# Tuning a minibinder against a GNAT acetyltransferase domain

The target, a GNAT acetyltransferase domain-containing protein from an unclassified Pseudobutyrivibrio: MNYVIREACIEDTDEIFRLWKCLAEDHTFKLTGEKVNFDDVENNYANLINDKDTIIYVAESENKIVGFIEAYRKERLHDFDEPSIYVLHCYIEPSFRNSRMVHRFLATVMQVGKKEGIQHISAHVFASNEKFYKNIKVLGFNEYKTLFLREI

The starting design, a 77-residue minibinder: MKFSPEALFEFRRSVRELTPDAKREFLSLGFSEKTIEEFQEVLKKVGDDRRAFFEEIAKSKKLKNPFFIYDLLFFFL

Computed backbone of the complex, before any changes:
């Protein structure tokens, strides 16, 4: 399937928010089986895109946004005082998921970091997201920490 | 959905010490600046009482944001 990866612009924010809601639905359904309530949720992507530490790229196909990646420049890599890029959100329309889009998104964000002298990129993978867990390891990420949760 | 003690601690601290990183995370989770200010007002009202803080937040705003516990926990930890 044909698509072009490019930096997000202000005109993309409604489509990015639509995909963000799809991500939220997928995430919540996998965790709880419950429907997401968006009543108190605001589209802040217009503000976020204008922030100097925000890195957002979109995939465009036939004048439609079909995926996005949202990352942030940070002054710390967890416990170390070292600049890094932290990937917060990534969502891809189901029909495009066999198109290497995750690989290309991550490569794009890593290239942004390399140009700025940033040497590390990190992401969290929820335990329920087995496909992303496999894909991110194939992309060369190493496990760094595991967080375990337990109800008391 | 229950919140972990660690996530609740980090959420309350992030409201009190609203760093640029914390603000971006709240915005990325879909909270408005107005809502963040409301959280700060609740914190002023209840002070050090963490239970009261979360009880007030639960009353005044529905924390149905699906990324809240997990994204906030990972972003700040």

The target site combines helix residues such as Trp20, His27 and Thr28, strand residues such as Glu70, Lys74 and His89, and loop residues such as Asp40, Glu42 and Phe126. Nothing here was measured in a lab: structures and outcomes alike are computed predictions.

Each mutant is built from and compared with the working design, the best so far. All changes are in the binder.

## 1. Positions 28, 29 and 31

The starting design has no reliable pose, so its contacts are unknown. What does Ser28Lys + Leu29Arg + Phe31Leu do to helix 2 and the following loop?

Result: The mutant ranks worse and is dropped. Its placement is also uncertain, so contacts cannot explain the effect of these changes, two of which add positive charge.

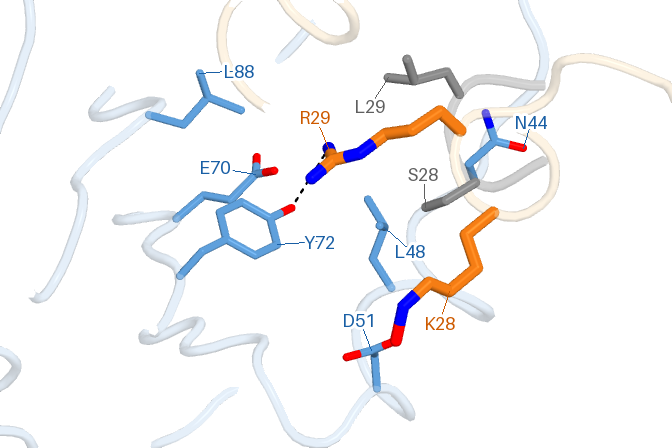
Ser28Lys + Leu29Arg near target Asp51, Glu70 and Tyr72, with old side chains gray, new ones orange and target residues blue. Only one of the repeated predictions is pictured each time, with dashes for its possible hydrogen bonds; some don't hold up in repeat predictions, and the text doesn't count them.

## 2. Position 24

Arg24, in helix 2, has no established partner. How does Arg24Val fare?

Result: The predicted effect is negative, and the start is kept. Valine is short, uncharged and a poor helix former, but with neither design convincingly docked, the cause is unclear.

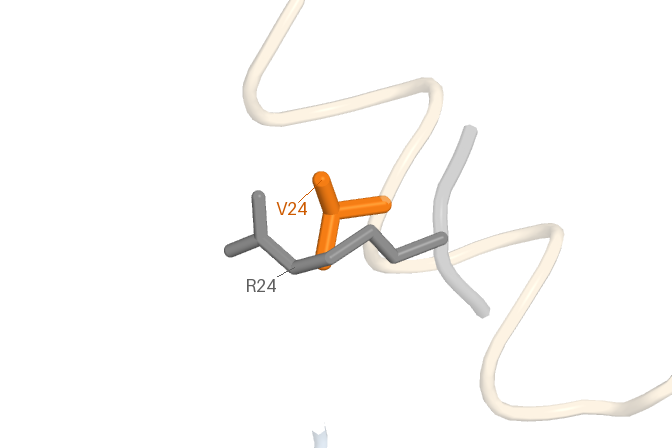
Arg24Val, with no target residue close enough to draw.

## 3. Position 24

What if the same arginine becomes an aromatic residue, through Arg24Tyr?

Result: This is also a predicted loss, without a dependable pose. Both replacements remove a long, positively charged side chain, which may be the feature that matters. Arg24 stays.

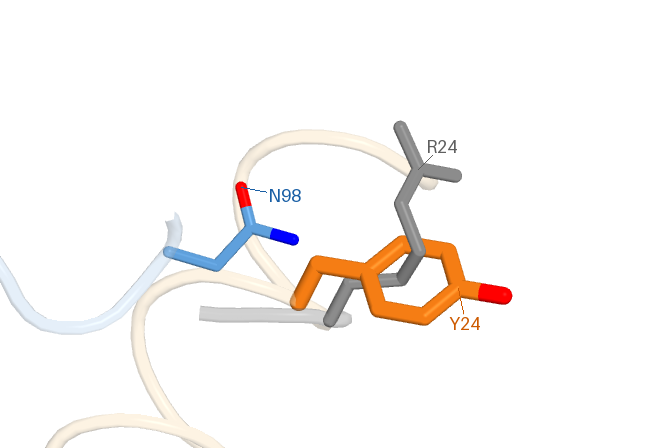
Arg24Tyr near target Asn98.

## 4. Positions 28 and 74

Ser28 in helix 2 and Phe74 in the C-terminal loop have no known contacts. What follows from Ser28Pro + Phe74Gln?

Result: The pair is computed to be unfavorable and is discarded. The pose remains unsettled. Proline can disrupt a helix and glutamine gives up a hydrophobic ring, so either could be responsible.

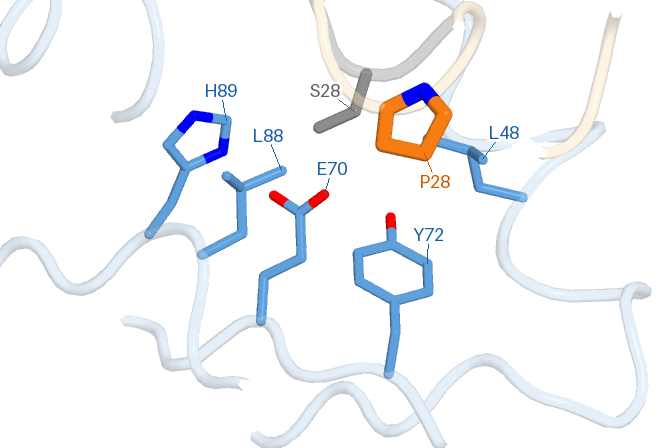
Ser28Pro near target Glu70, Tyr72 and His89.

## 5. Position 64

Lys64 lies in helix 5 of the still unplaced binder. What is the effect of Lys64Leu?

Result: The mutant ranks better and becomes the working design, now with a credible pose. Leu64 only grazes target Val36 and Asn37. So little contact suggests an indirect benefit, perhaps a steadier helix 5.

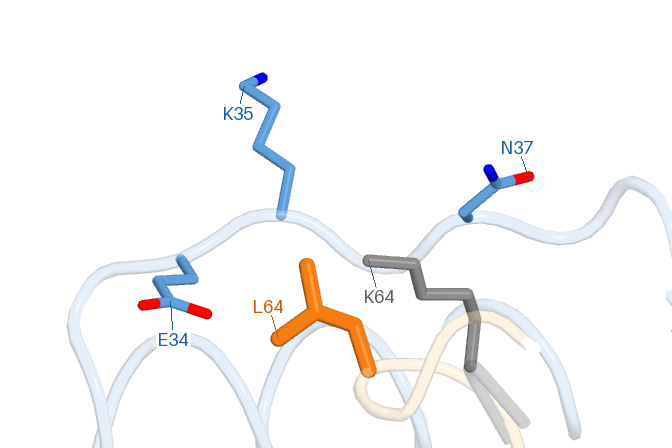
Lys64Leu near target Glu34, Lys35 and Asn37.

## 6. Positions 6, 30 and 76

Glu6, in helix 1, rests against target Phe126 and Ala127 and hydrogen-bonds to the latter's backbone. Loop residue Gly30 makes a backbone-to-backbone hydrogen bond with target Glu42, while Phe76, in the C-terminal loop, lies against target Val102, Phe132 and Leu139. How does Glu6Asp + Gly30Tyr + Phe76Met compare?

Result: It ranks far worse and is rejected. The binder can no longer be placed with confidence. All three changes alter contact residues, so this mutant alone cannot assign the blame.

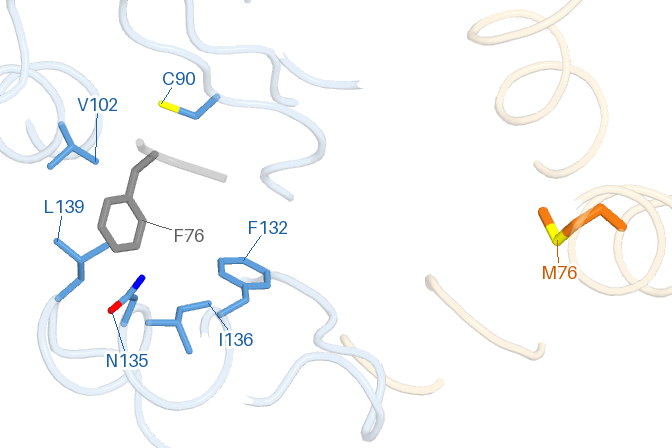
Phe76Met, overlaid on the earlier pose, near target Val102, Phe132 and Leu139.

## 7. Position 3

Phe3, in the N-terminal loop, makes no consistent target contact. What does Phe3Tyr do?

Result: The ranking is about the same, and Phe3 stays. Tyr3 finds no partner either, so its hydroxyl probably has little to offer. Elsewhere, Phe68 and Leu72 lose contact with target Thr32 and Ala24, respectively, at no evident cost.

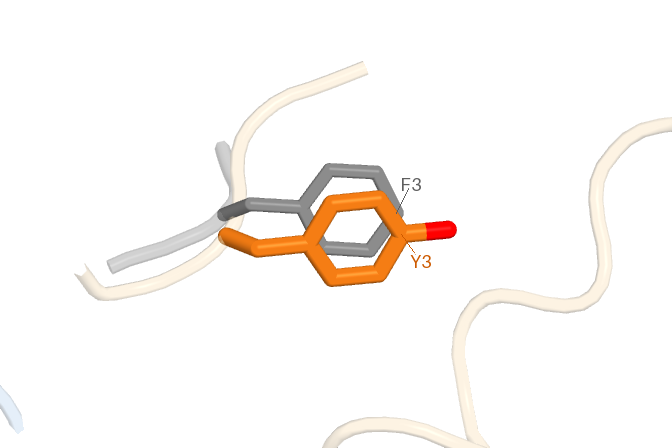
Phe3Tyr, with no target residue within drawing range.

## 8. Positions 71 and 75

Asp71, in helix 5, leans on target His27, and its backbone hydrogen-bonds to target Asn129. Loop residue Phe75 sits against target Leu23 and His27. What comes of Asp71Asn + Phe75Leu?

Result: This predicted gain becomes the working design. Leu75 keeps both partners, while Asn71 only brushes target His27 and Phe126. Arg13 gains a hydrogen bond to target His78, though Phe68, Leu72 and Phe74 each lose some packing. Removing a charge or trimming a ring may ease the fit, but the two are not separated.

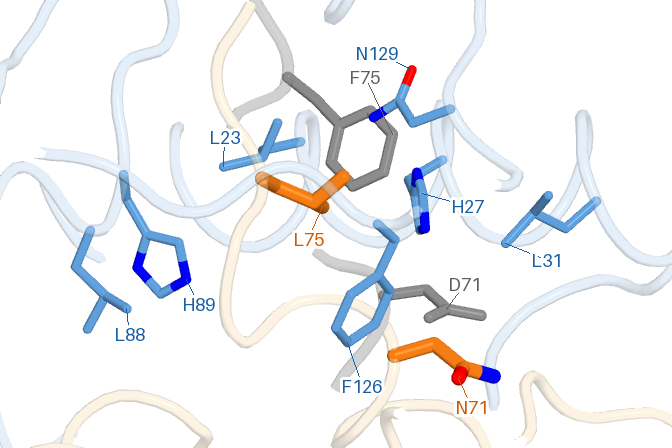
Asp71Asn + Phe75Leu near target Leu23, His27, Phe126 and Asn129.

## 9. Positions 62 and 74

Lys62, in helix 5, lightly touches target Asp40. Phe74 nestles against target Tyr86, His124 and Phe126. How does Lys62Glu + Phe74Tyr rank?

Result: By the model, it is far less likely to bind, and it is set aside. No reliable pose remains. Glu62 might repel target Asp40, or the new hydroxyl might fit poorly among the target's rings.

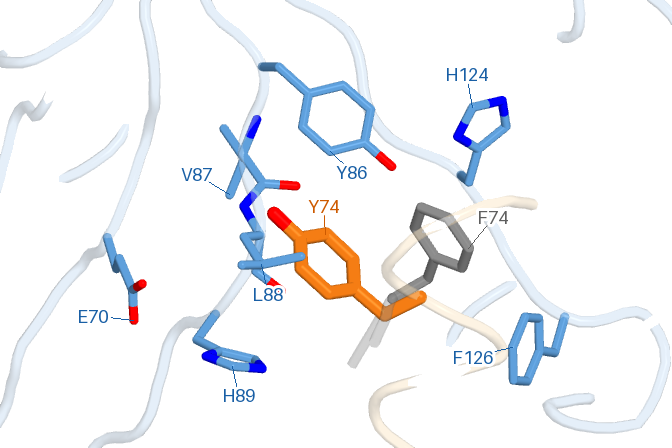
Phe74Tyr, overlaid on the earlier pose, near target Tyr86, His124 and Phe126.

## 10. Position 66

Pro66, in helix 5, has no lasting contact with the target. What happens with Pro66Met?

Result: The predicted gain is large, and this becomes the working design. Met66 packs against target Asp40 and Val41, and neighboring Asn65 now meets target Asn37, although Glu6 loses its hydrogen bond to target Ala127. Methionine's long, flexible side chain probably reaches surface that proline cannot, and it may also make the helix more regular.

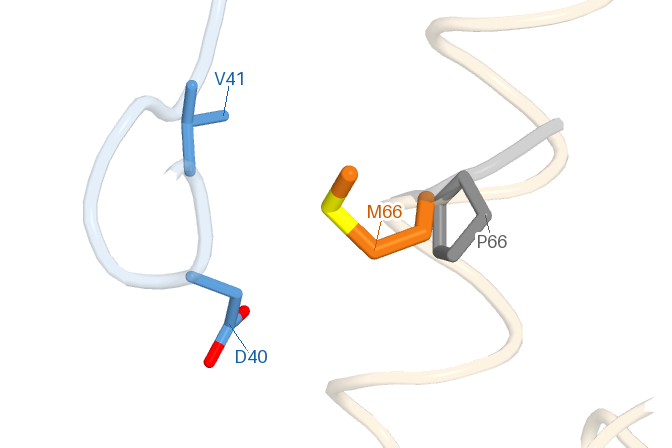
Pro66Met beside target Asp40 and Val41.

## 11. Positions 7, 62 and 76

Ala7, in helix 1, skims target Phe126. Lys62 lies against target Asp40, and Phe76 now against target His27. What does Ala7Phe + Lys62Asn + Phe76Lys bring?

Result: The mutant ranks worse and is not kept. Phe7 packs against target Phe126, Asn62 and Lys76 retain the old partners, and the Lys76 backbone hydrogen-bonds to target Asn129. However, Phe74 loses target Phe126, and Arg50 loses its salt bridge to target Glu151. Phe7 may displace Phe74, and losing the positive charge beside target Asp40 may also hurt.

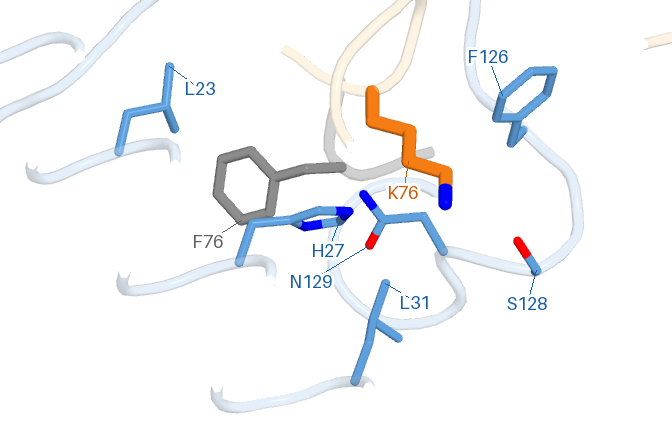
Phe76Lys near target His27, Phe126 and Asn129.

## 12. Positions 29 and 30

Leu29, at the end of helix 2, makes glancing contact with target Trp20, Val41 and His89. Gly30 holds its backbone hydrogen bond to target Glu42. What is the outcome of Leu29Asn + Gly30Leu?

Result: The pair is computed to be strongly unfavorable and is dropped. The pose becomes uncertain. As in mutant 6, a side chain at position 30 may obstruct the close backbone approach, though a polar residue at 29 could contribute.

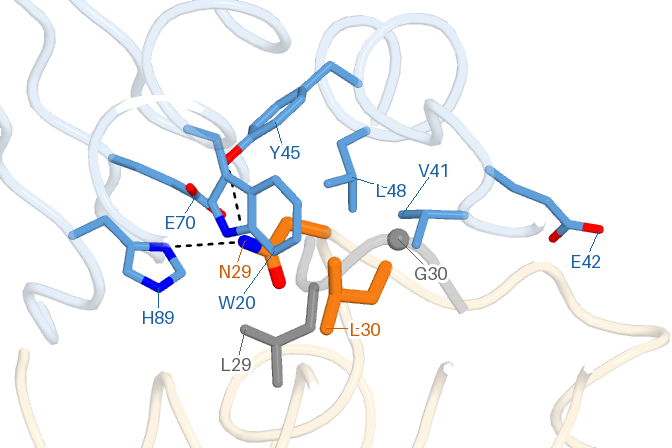
Leu29Asn + Gly30Leu near target Trp20, Val41, Glu42 and His89.

## 13. Positions 21 and 68

Asp21, in helix 2, packs against target Lys74 and forms a salt bridge with it. Phe68, in helix 5, currently has no regular partner. How does Asp21Ser + Phe68Ala fare?

Result: The predicted effect is neutral, so the working design stands. Ser21 hydrogen-bonds to target Lys74, perhaps compensating for the salt bridge. Ala68, like the ring it replaces, makes no stable contact.

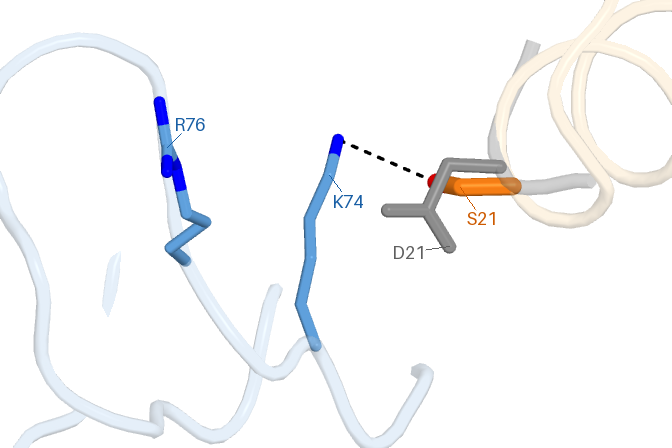
Asp21Ser near target Lys74 and Arg76.

## 14. Position 28

Ser28 hydrogen-bonds to target Glu70 and His89, and through its backbone to target Trp20. What does Ser28Gly do?

Result: The predicted effect is negative, and serine stays. Gly28 keeps only the backbone bond. Ser32 also loses contact with target Glu42, while Arg24 gains packing against target Asp53. A small hydroxyl seems to suit this polar spot, consistent with the earlier losses involving lysine and proline here.

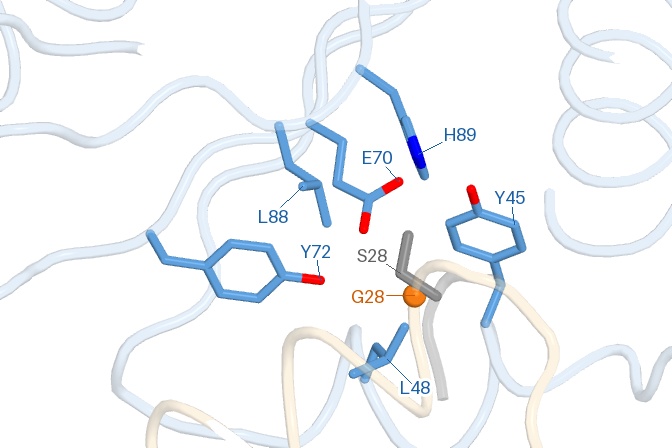
Ser28Gly near target Glu70, Tyr72 and His89.

## 15. Position 30

Gly30 still pairs with the backbone of target Glu42. What does Gly30Tyr do on its own?

Result: The mutant ranks far worse, loses its defined pose and is rejected. This change is enough by itself for a large predicted loss, and could account for mutant 6. Together with mutant 12, it suggests that the loop needs glycine's small size or backbone freedom.

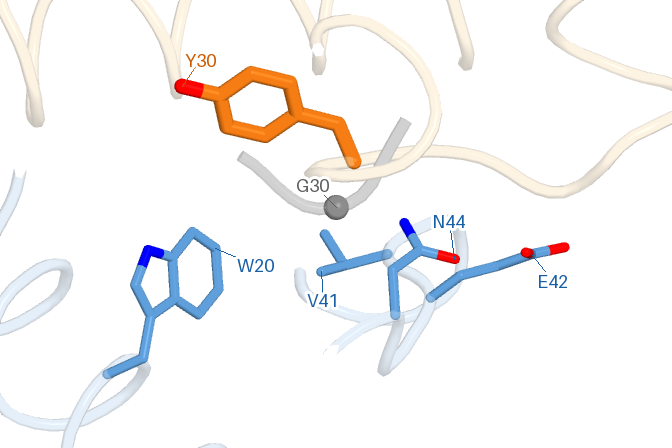
Gly30Tyr, overlaid on the earlier pose, near target Trp20, Glu42 and Asn44.

## 16. Positions 72, 76 and 77

Leu72, in helix 5, lightly contacts target His27, Thr28 and Thr32. In the C-terminal loop, Phe76 rests on target His27 and Leu77 on target His89. How does Leu72Thr + Phe76Tyr + Leu77Ala compare?

Result: It is more likely to bind, by the model, and is carried forward. Thr72 packs against target Thr28, and Leu73 gains contact with target His27, while Tyr76 and Ala77 have no steady partners. A less hydrophobic tail may let helix 5 settle against the target, but no single change can be credited.

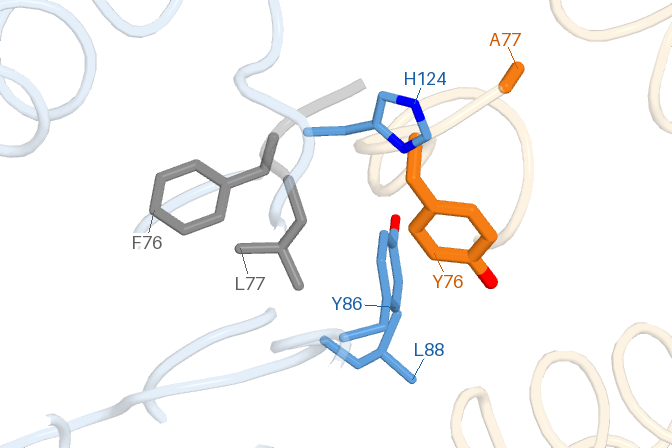
Phe76Tyr + Leu77Ala near target Tyr86, Leu88 and His124.

## The final design

Mutant 16 is the best overall, ranking far better than the start, with a confidently predicted interface. It carries Lys64Leu + Pro66Met + Asp71Asn + Leu72Thr + Phe75Leu + Phe76Tyr + Leu77Ala.

Final sequence: MKFSPEALFEFRRSVRELTPDAKREFLSLGFSEKTIEEFQEVLKKVGDDRRAFFEEIAKSKKLLNMFFIYNTLFLYA

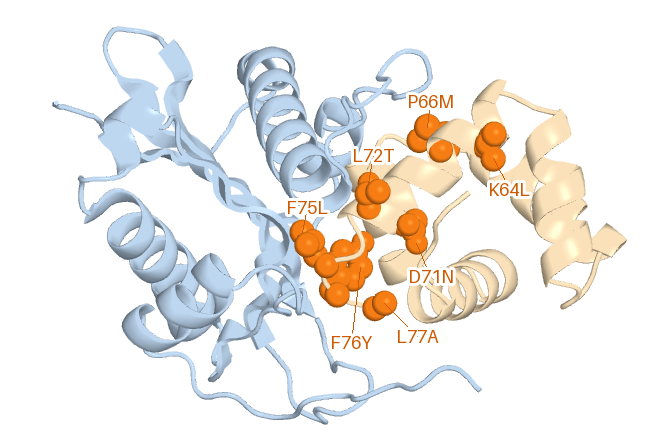
The final complex, with the target pale blue, the binder pale orange and side chains that differ from the start as orange spheres.

## What this target wants from a binder

Around helix 2, the predictions favor close polar contacts. Gly30 pairs with the backbone of target Glu42, and the backbones of Leu27 and Phe31 hydrogen-bond to target Asn44. Position 28 suits a small hydroxyl for target Glu70 and His89.

They also favor complementary charges. Arg24 forms salt bridges with target Asp51 and Asp53, which may explain the early losses with valine and tyrosine. Arg50 pairs with target Glu151 and Glu25 with target Lys74, though neither binder position was varied.

Along helix 5 and the tail, the favored contacts are largely nonpolar: Met66 on target Asp40 and Val41, Ile69 on target Val36, Leu73 on target Trp20, Ala24 and His27, and Phe74 on target Phe126. Leucine is preferred to lysine at 64, and polar Asn65 hydrogen-bonds to target Asn37 and Asp40.

The predictions argue against bulk at 30, proline at 66, and losing Arg24 or the Ser28 hydroxyl. Replacing Lys62 or Phe74 also looks risky, although that evidence comes only from combined changes.